# Minibinder variants against PTS sugar transporter subunit IIA

The target is bacterial PTS sugar transporter subunit IIA.

Target sequence: MVSIRECVSRDLIFIKNEVPSKEKALDFLCSRIADFKKTEAAFLREAVLERESKISTGIGLGIAVPHGRLPGWGETTLSILLLRKPVEYDALDNKPVRLILLFISDRDKPCDHINLLSRISYILSEEDNLESLLKSETPEELYKSFIEYSTQV

Starting binder sequence: RKRKRRIMELFEVLEDFFHYIIKLVKKNNEDAEYDFELFVFRVLEFIEEEVDDDDDEDYRRYKAFFSLLITDLKEEVEELAEEAAERRRRR

Predicted starting complex, target first:
Amino acid sequence: MVSIRECVSRDLIFIKNEVPSKEKALDFLCSRIADFKKTEAAFLREAVLERESKISTGIGLGIAVPHGRLPGWGETTLSILLLRKPVEYDALDNKPVRLILLFISDRDKPCDHINLLSRISYILSEEDNLESLLKSETPEELYKSFIEYSTQV
Amino acid sequence: RKRKRRIMELFEVLEDFFHYIIKLVKKNNEDAEYDFELFVFRVLEFIEEEVDDDDDEDYRRYKAFFSLLITDLKEEVEELAEEAAERRRRR
């Protein structure tokens, strides 16, 4: 079972007023994870965009969960971006996105990716949890709220 | 609401089922594809029957997350099956 606490770092939680586009949001998060893991962002961006091309990960109600798999990645890495002003994302409900949870998983550990996605969906399926996350004022508050909800599972 | 809890419990069953299917595919078990497709069909049927209120945003989120998970599971199973077939061709 993948531990969410082990997947997320305070250094990968961001709040921004806005981003110019879906692509820029994905570039930002891929670059932050790449810097964190000391690798090249292009690898992450390619994997995430390939997955996104199959069906949008903008699942509705302002949430997107872009993700990709890379060989040799090791421990799954999650980054979170909360936007004050929503961005157009081609989401399945045709509404813009405010909360983006992007993660990279190891291609050779397929259960890790599915487990994390399942746990994220469990957390965000509760309206009160989502509302609380969306109201976060600082990255530290967002991080602490997310970790708290992840351990109540 | 008890309906919400039953749907959330389905996420846990999906994880267990995916682990089971991966084991079947790695062993080249003929039942893997059939069991996977039947499971996907039953999950989608269950969601359609339990979540038919378009105004209920919680249930719409459940449906969206399940659809996303099924897409990922299908791709993973196909990749593992192709890897198994490739190994057979190289023998």

All structures and binding effects described here are computed predictions, not measurements.

## The binder's third helix

The first variant changes Y to T at position 62, T to V at 71 and L to M at 73, where the original residues touch the target's S125, I55 and I114, respectively. The result is a predicted gain, and this becomes the reference. T62 has no steady target contact, while V71 and M73 keep their predecessors' partners. Valine may suit the nonpolar I55 better than threonine, though no edit is tested alone.

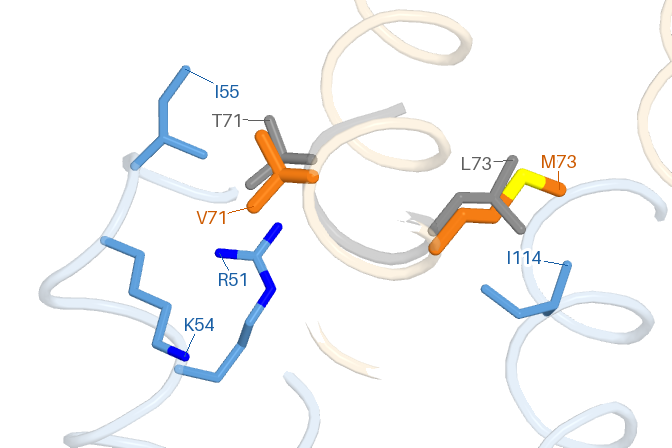
T to V at 71 and L to M at 73 (old side chains gray, new orange), with target residues K54, I55 and I114 in blue. Only one of the repeated predictions is pictured each time, with dashes for its possible hydrogen bonds; the text goes by what most predictions agree on, which may be fewer bonds.

Next come E to L at position 57, which touches target L61, and F to W at 65, which sits against target I59, V65, L117, I120, S121 and L124. The prediction is essentially unchanged, so the reference stays. L57 keeps its partner and W65 keeps all but L117, suggesting that a larger ring adds little.

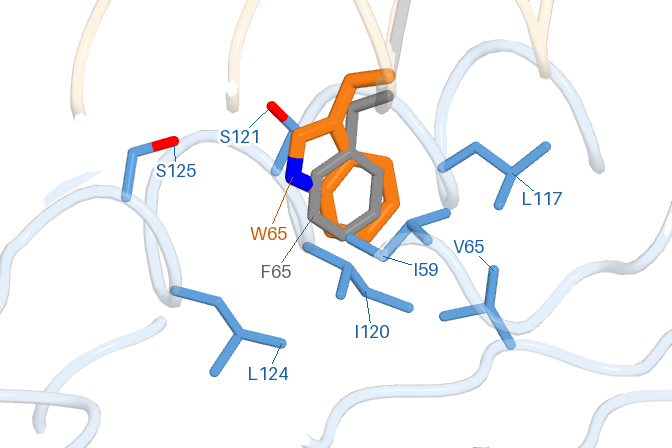
F to W at 65, with target I59, V65, I120, S121 and L124.

Another variant pairs F to M at position 65 with E to Q at 76, where the glutamate forms a salt bridge with target R69 and a hydrogen bond with H113. Neither a gain nor a loss is predicted, and the reference stands. M65 reaches only I59, L117 and S121, while Q76 keeps the hydrogen bond without the bridge. Both the ring and the charge appear dispensable.

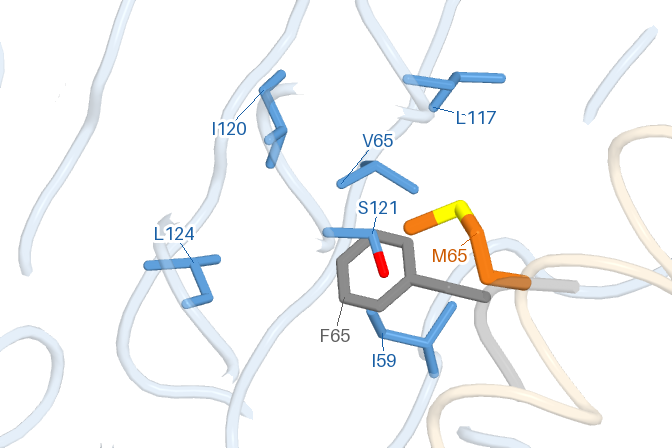
F to M at 65, with target I59, L117 and S121.

## The first helix and its neighbors across the interface

M to R at position 8, against target Y122, accompanies F to L at 65, in the patch around target I59. A predicted gain makes this the reference. R8 still lies against Y122, L65 touches I59, S121, L124 and S125, and binder F11 now reaches Y122 too. The smaller leucine may let both helices settle better, although arginine could equally contribute.

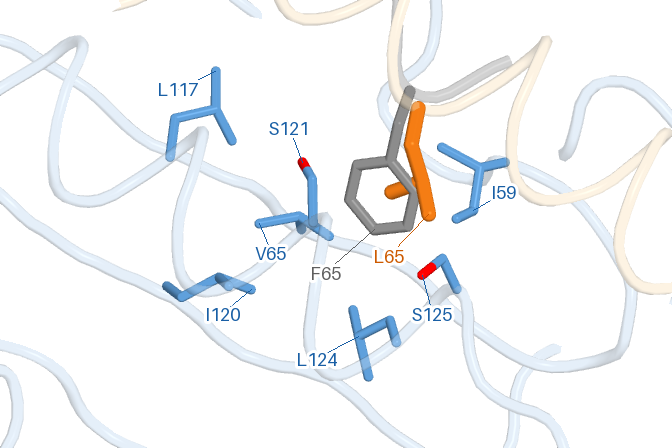
F to L at 65, with target I59, S121, L124 and S125.

The following edits are R to E at position 8, beside target Y122, and D to S at 58, near the like-charged target E127. The predicted loss is large. E8 hydrogen-bonds to Y122 and S58 makes no steady contact, while binder E15 and H19 lose their hydrogen bonds to target S118 and N115. Charge reversal near the target's acidic E126 may unsettle the first helix.

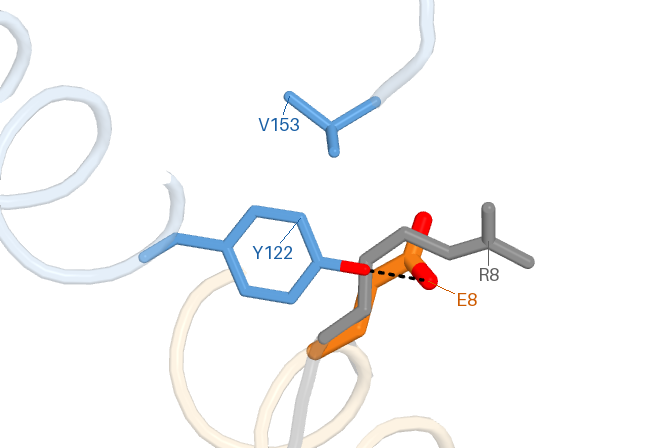
R to E at 8, with target Y122 and V153.

E to G at position 15 is combined with L to K at 65 and L to V at 80. E15 hydrogen-bonds to target S118, L65 lies between I59 and L124, and L80 only grazes P110. A large predicted loss follows. V80 rests on P110, but G15 hardly reaches the target and K65 retains only I59. Glycine tends to weaken helices, and lysine brings charge to a largely nonpolar patch, so either could be responsible.

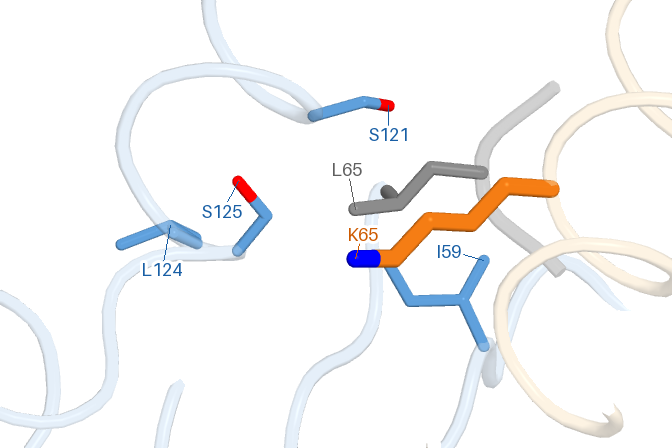
L to K at 65, with target I59, S121, L124 and S125.

## The third helix along target residues 57 to 63

This variant carries K to R at position 4, D to S at 58 and L to Q at 68. K4 pairs with target E126, D58 lies near E127, and L68 contacts T57, H67 and L117. It gives a predicted loss. R4 keeps the salt bridge and S58 brushes S125, while Q68 gives up H67 and L117 and hydrogen-bonds to R51 and the S56 backbone. Easing the apparent repulsion at 58 does not rescue the combination.

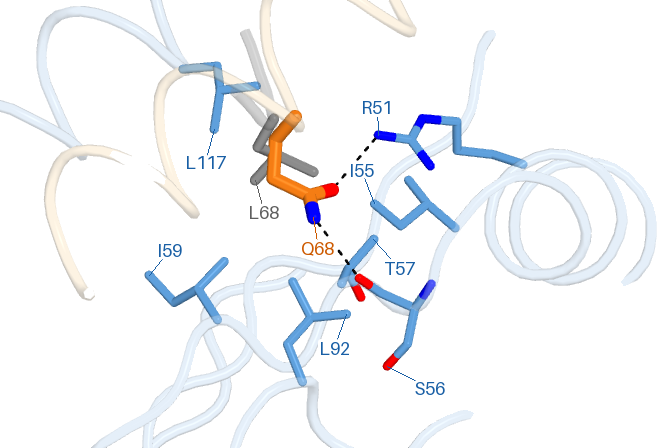
L to Q at 68, with target R51, S56, T57, I59 and L117.

L to Y at position 65, in the patch by target I59, comes with E to Y at 79, which bridges to target R69 and R107. Here the predicted loss is large. Y65 touches only I59 and S121, and Y79 leans on R107 with both bridges gone. A poorly accommodated hydroxyl at 65 and the missing charge at 79 are both plausible causes.

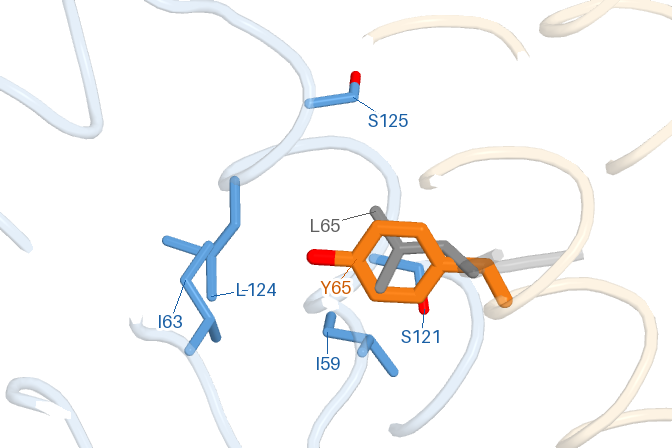
L to Y at 65, with target I59, S121, L124 and S125.

K to R at position 4 returns with R to L at 61 and L to F at 65. K4 pairs with target E126, R61 hydrogen-bonds to the backbone of target L124 and S125, and L65 touches those same residues. The outcome is a predicted loss. R4 adds contact with Y122 and F65 reaches target V65 and I120, but binder L61 offers only nonpolar contact. Losing the backbone bonds may matter, as may undoing the earlier edit at 65.

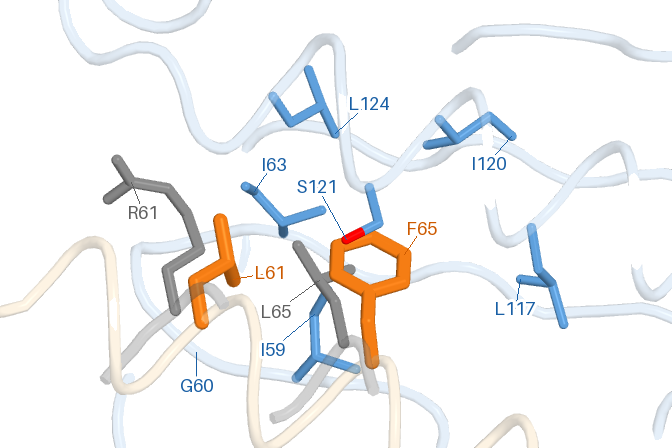
R to L at 61 and L to F at 65, with target I59, I63, I120, S121 and L124.

## Around the target's histidines and L124

E to L at position 57, beside target L61, is now paired with D to P at 72. The aspartate bridges to target R51 and hydrogen-bonds to H67 and H113. The variant suffers a large predicted loss, and its placement on the target is too uncertain to assign contacts. Since L57 was tolerated earlier, proline is the likelier cause, as it removes the polar network and disrupts helical backbone bonding.

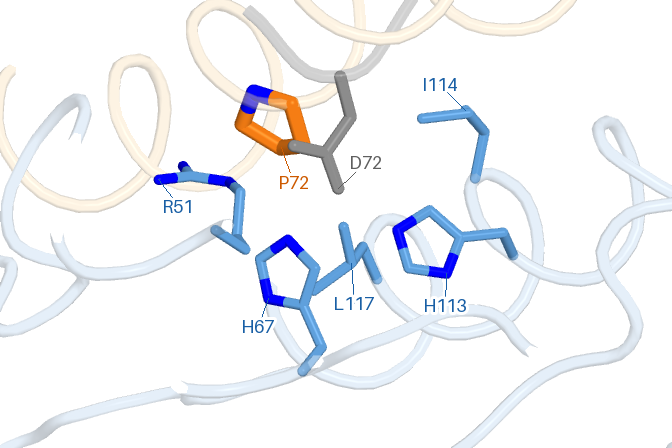
D to P at 72, with target R51, H67 and H113.

The next edits are E to H at position 57, again by target L61, and L to F at 69, which lies on target I114, L117 and S118. A large loss is predicted. Both new residues keep the old partners, but binder L65 loses target L124 and S125. The ring at 69 may prop the helix away, though the contacts do not settle the cause.

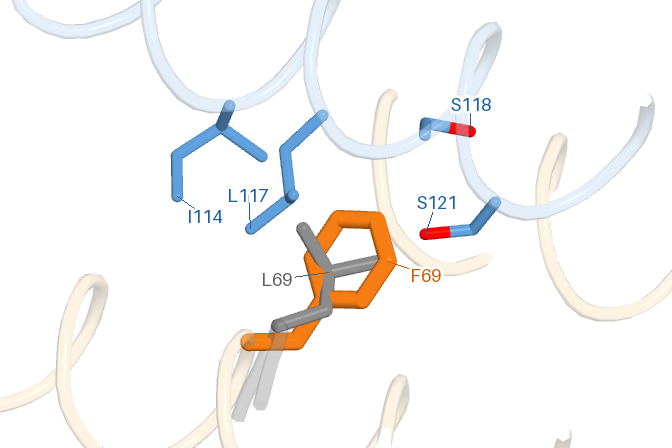
L to F at 69, with target I114, L117 and S118.

D to F at position 58, near target E127, joins R to L at 61, the residue bonded to the target's L124 and S125 backbone. Together they bring a predicted loss. F58 touches target L61, S125 and E127, and binder L61 touches target I59 and L61. As before, nonpolar contact seems a poor substitute for arginine's hydrogen bonds.

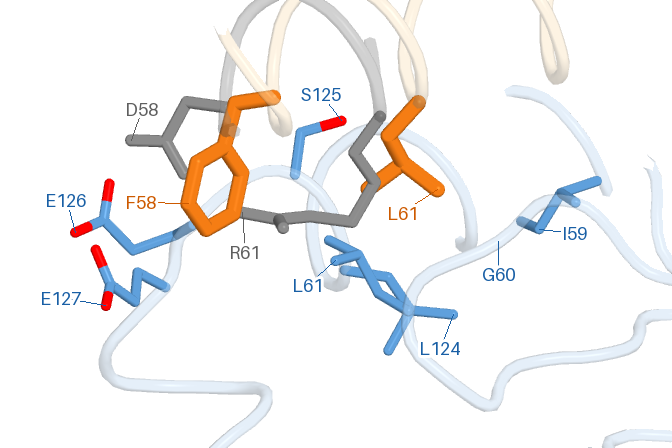
R to L at 61 and D to F at 58, with target I59, L61, L124, S125 and E127.

## Near the target's P110, Y122 and T57

K to R at position 4, paired with target E126, is combined with E to I at 76, which touches P110 and bridges to target R69. This yields a predicted gain and becomes the reference. R4 preserves its bridge, while I76 contacts R69, P110 and now I114. Better nonpolar packing is a plausible reason, consistent with the earlier tolerance of uncharged Q76, although R4 may contribute.

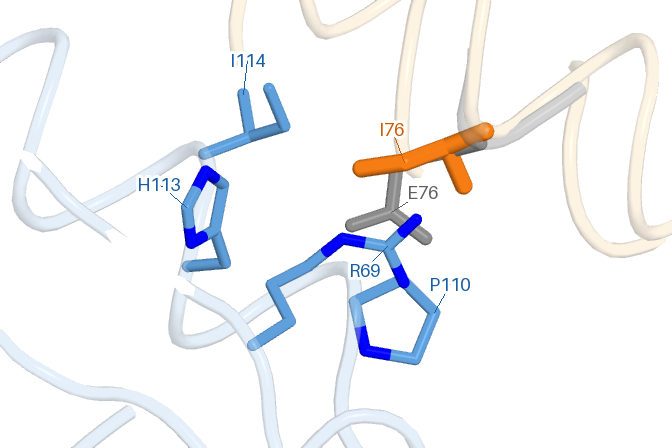
E to I at 76, with target R69, P110 and I114.

I to Q at position 7, against target Y122, accompanies L to Q at 68, against target T57, I59, V65 and L117. The pair produces a predicted loss. Q7 leaves Y122 and only skims S125, while Q68 again bonds to R51 and the S56 backbone, relinquishing V65 and L117. Reduced nonpolar contact may explain the result.

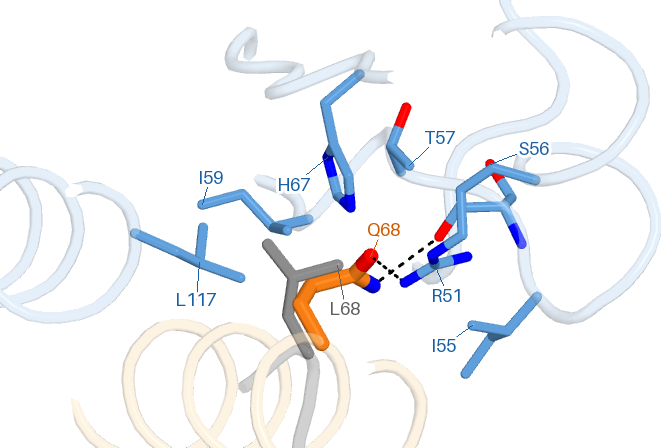
L to Q at 68, with target R51, S56, T57, I59 and L117.

Another variant changes I to L at position 7, F to Y at 18 and L to F at 68. The old residues touch target Y122, the P110, C111 and I114 patch, and the surface around T57, respectively. The prediction shows a large loss. L7 has no steady contact, Y18 hydrogen-bonds to the P110 backbone, and F68 adds H67. Lost packing at 7 or crowding by the bulkier side chains could be the cause.

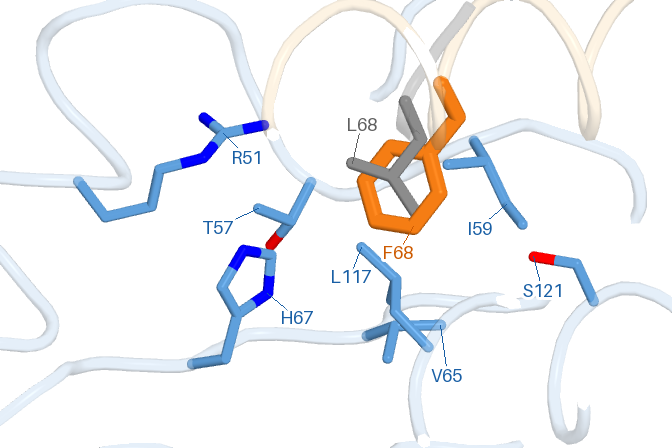
L to F at 68, with target T57, I59, V65, H67 and L117.

H to E at position 19, which touches target C111 and hydrogen-bonds to N115, is tried with L to Q at 68, beside target T57 and L117. No clear change is predicted, and the reference is retained. E19 scarcely touches C111, and Q68 repeats its bonds to R51 and S56. Glutamine can thus be tolerated at 68, so its earlier losses may owe more to the accompanying edits, including Q7.

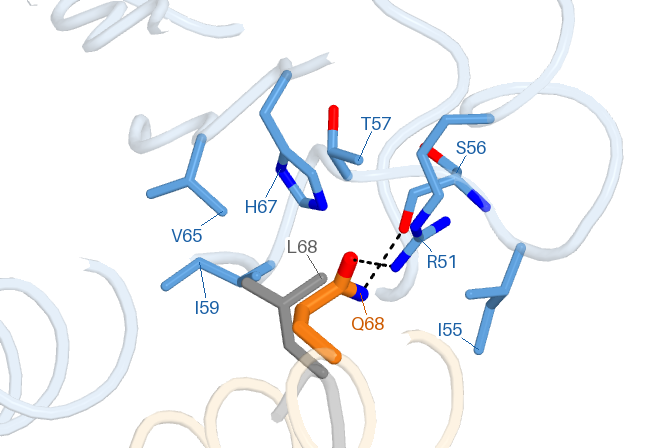
L to Q at 68, with target R51, S56, T57 and I59.

## The complete interface

The best design carries R4, R8, T62, L65, V71, M73 and I76. It shows a large predicted gain over the start, with a confidently modelled interface.

Final binder sequence: RKRRRRIRELFEVLEDFFHYIIKLVKKNNEDAEYDFELFVFRVLEFIEEEVDDDDDEDYRRTKALFSLLIVDMKEIVEELAEEAAERRRRR

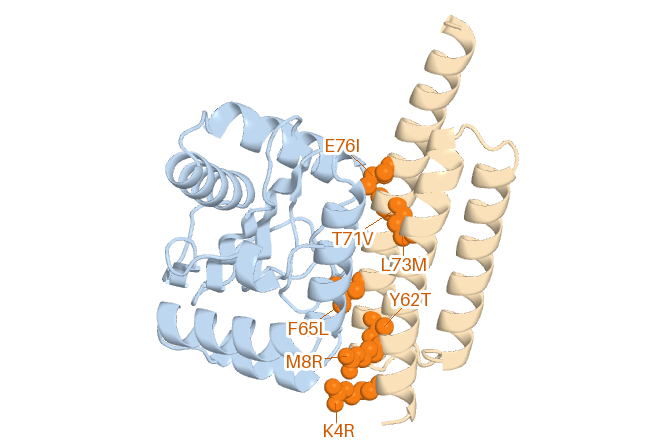
The final complex, with the target pale blue, the binder pale orange and side chains that differ from the start as orange spheres.

The predictions favor a third helix with medium-sized nonpolar side chains: L65 by target I59 and L124, L69 and M73 by I114, V71 by I55, and I76 by P110. Position 68 accepts leucine and, in one setting, glutamine. On the first helix, they favor I7, R8 and F11 around target Y122, and F18 by P110 and I114.

Polar anchors complete the favored pattern. Binder R61 bonds to the target backbone, D72 engages target R51, H67 and H113, E15 meets S118 and R119, E79 pairs with target R69, and a basic residue at 4 faces E126.

Because edits always came in groups, individual preferences remain inferences. The predictions argue against glycine at 15, proline at 72, glutamate at 8, leucine at 61, lysine or tyrosine at 65, and phenylalanine at 68 or 69. They also give no support to replacing I7 or removing the charge at 58.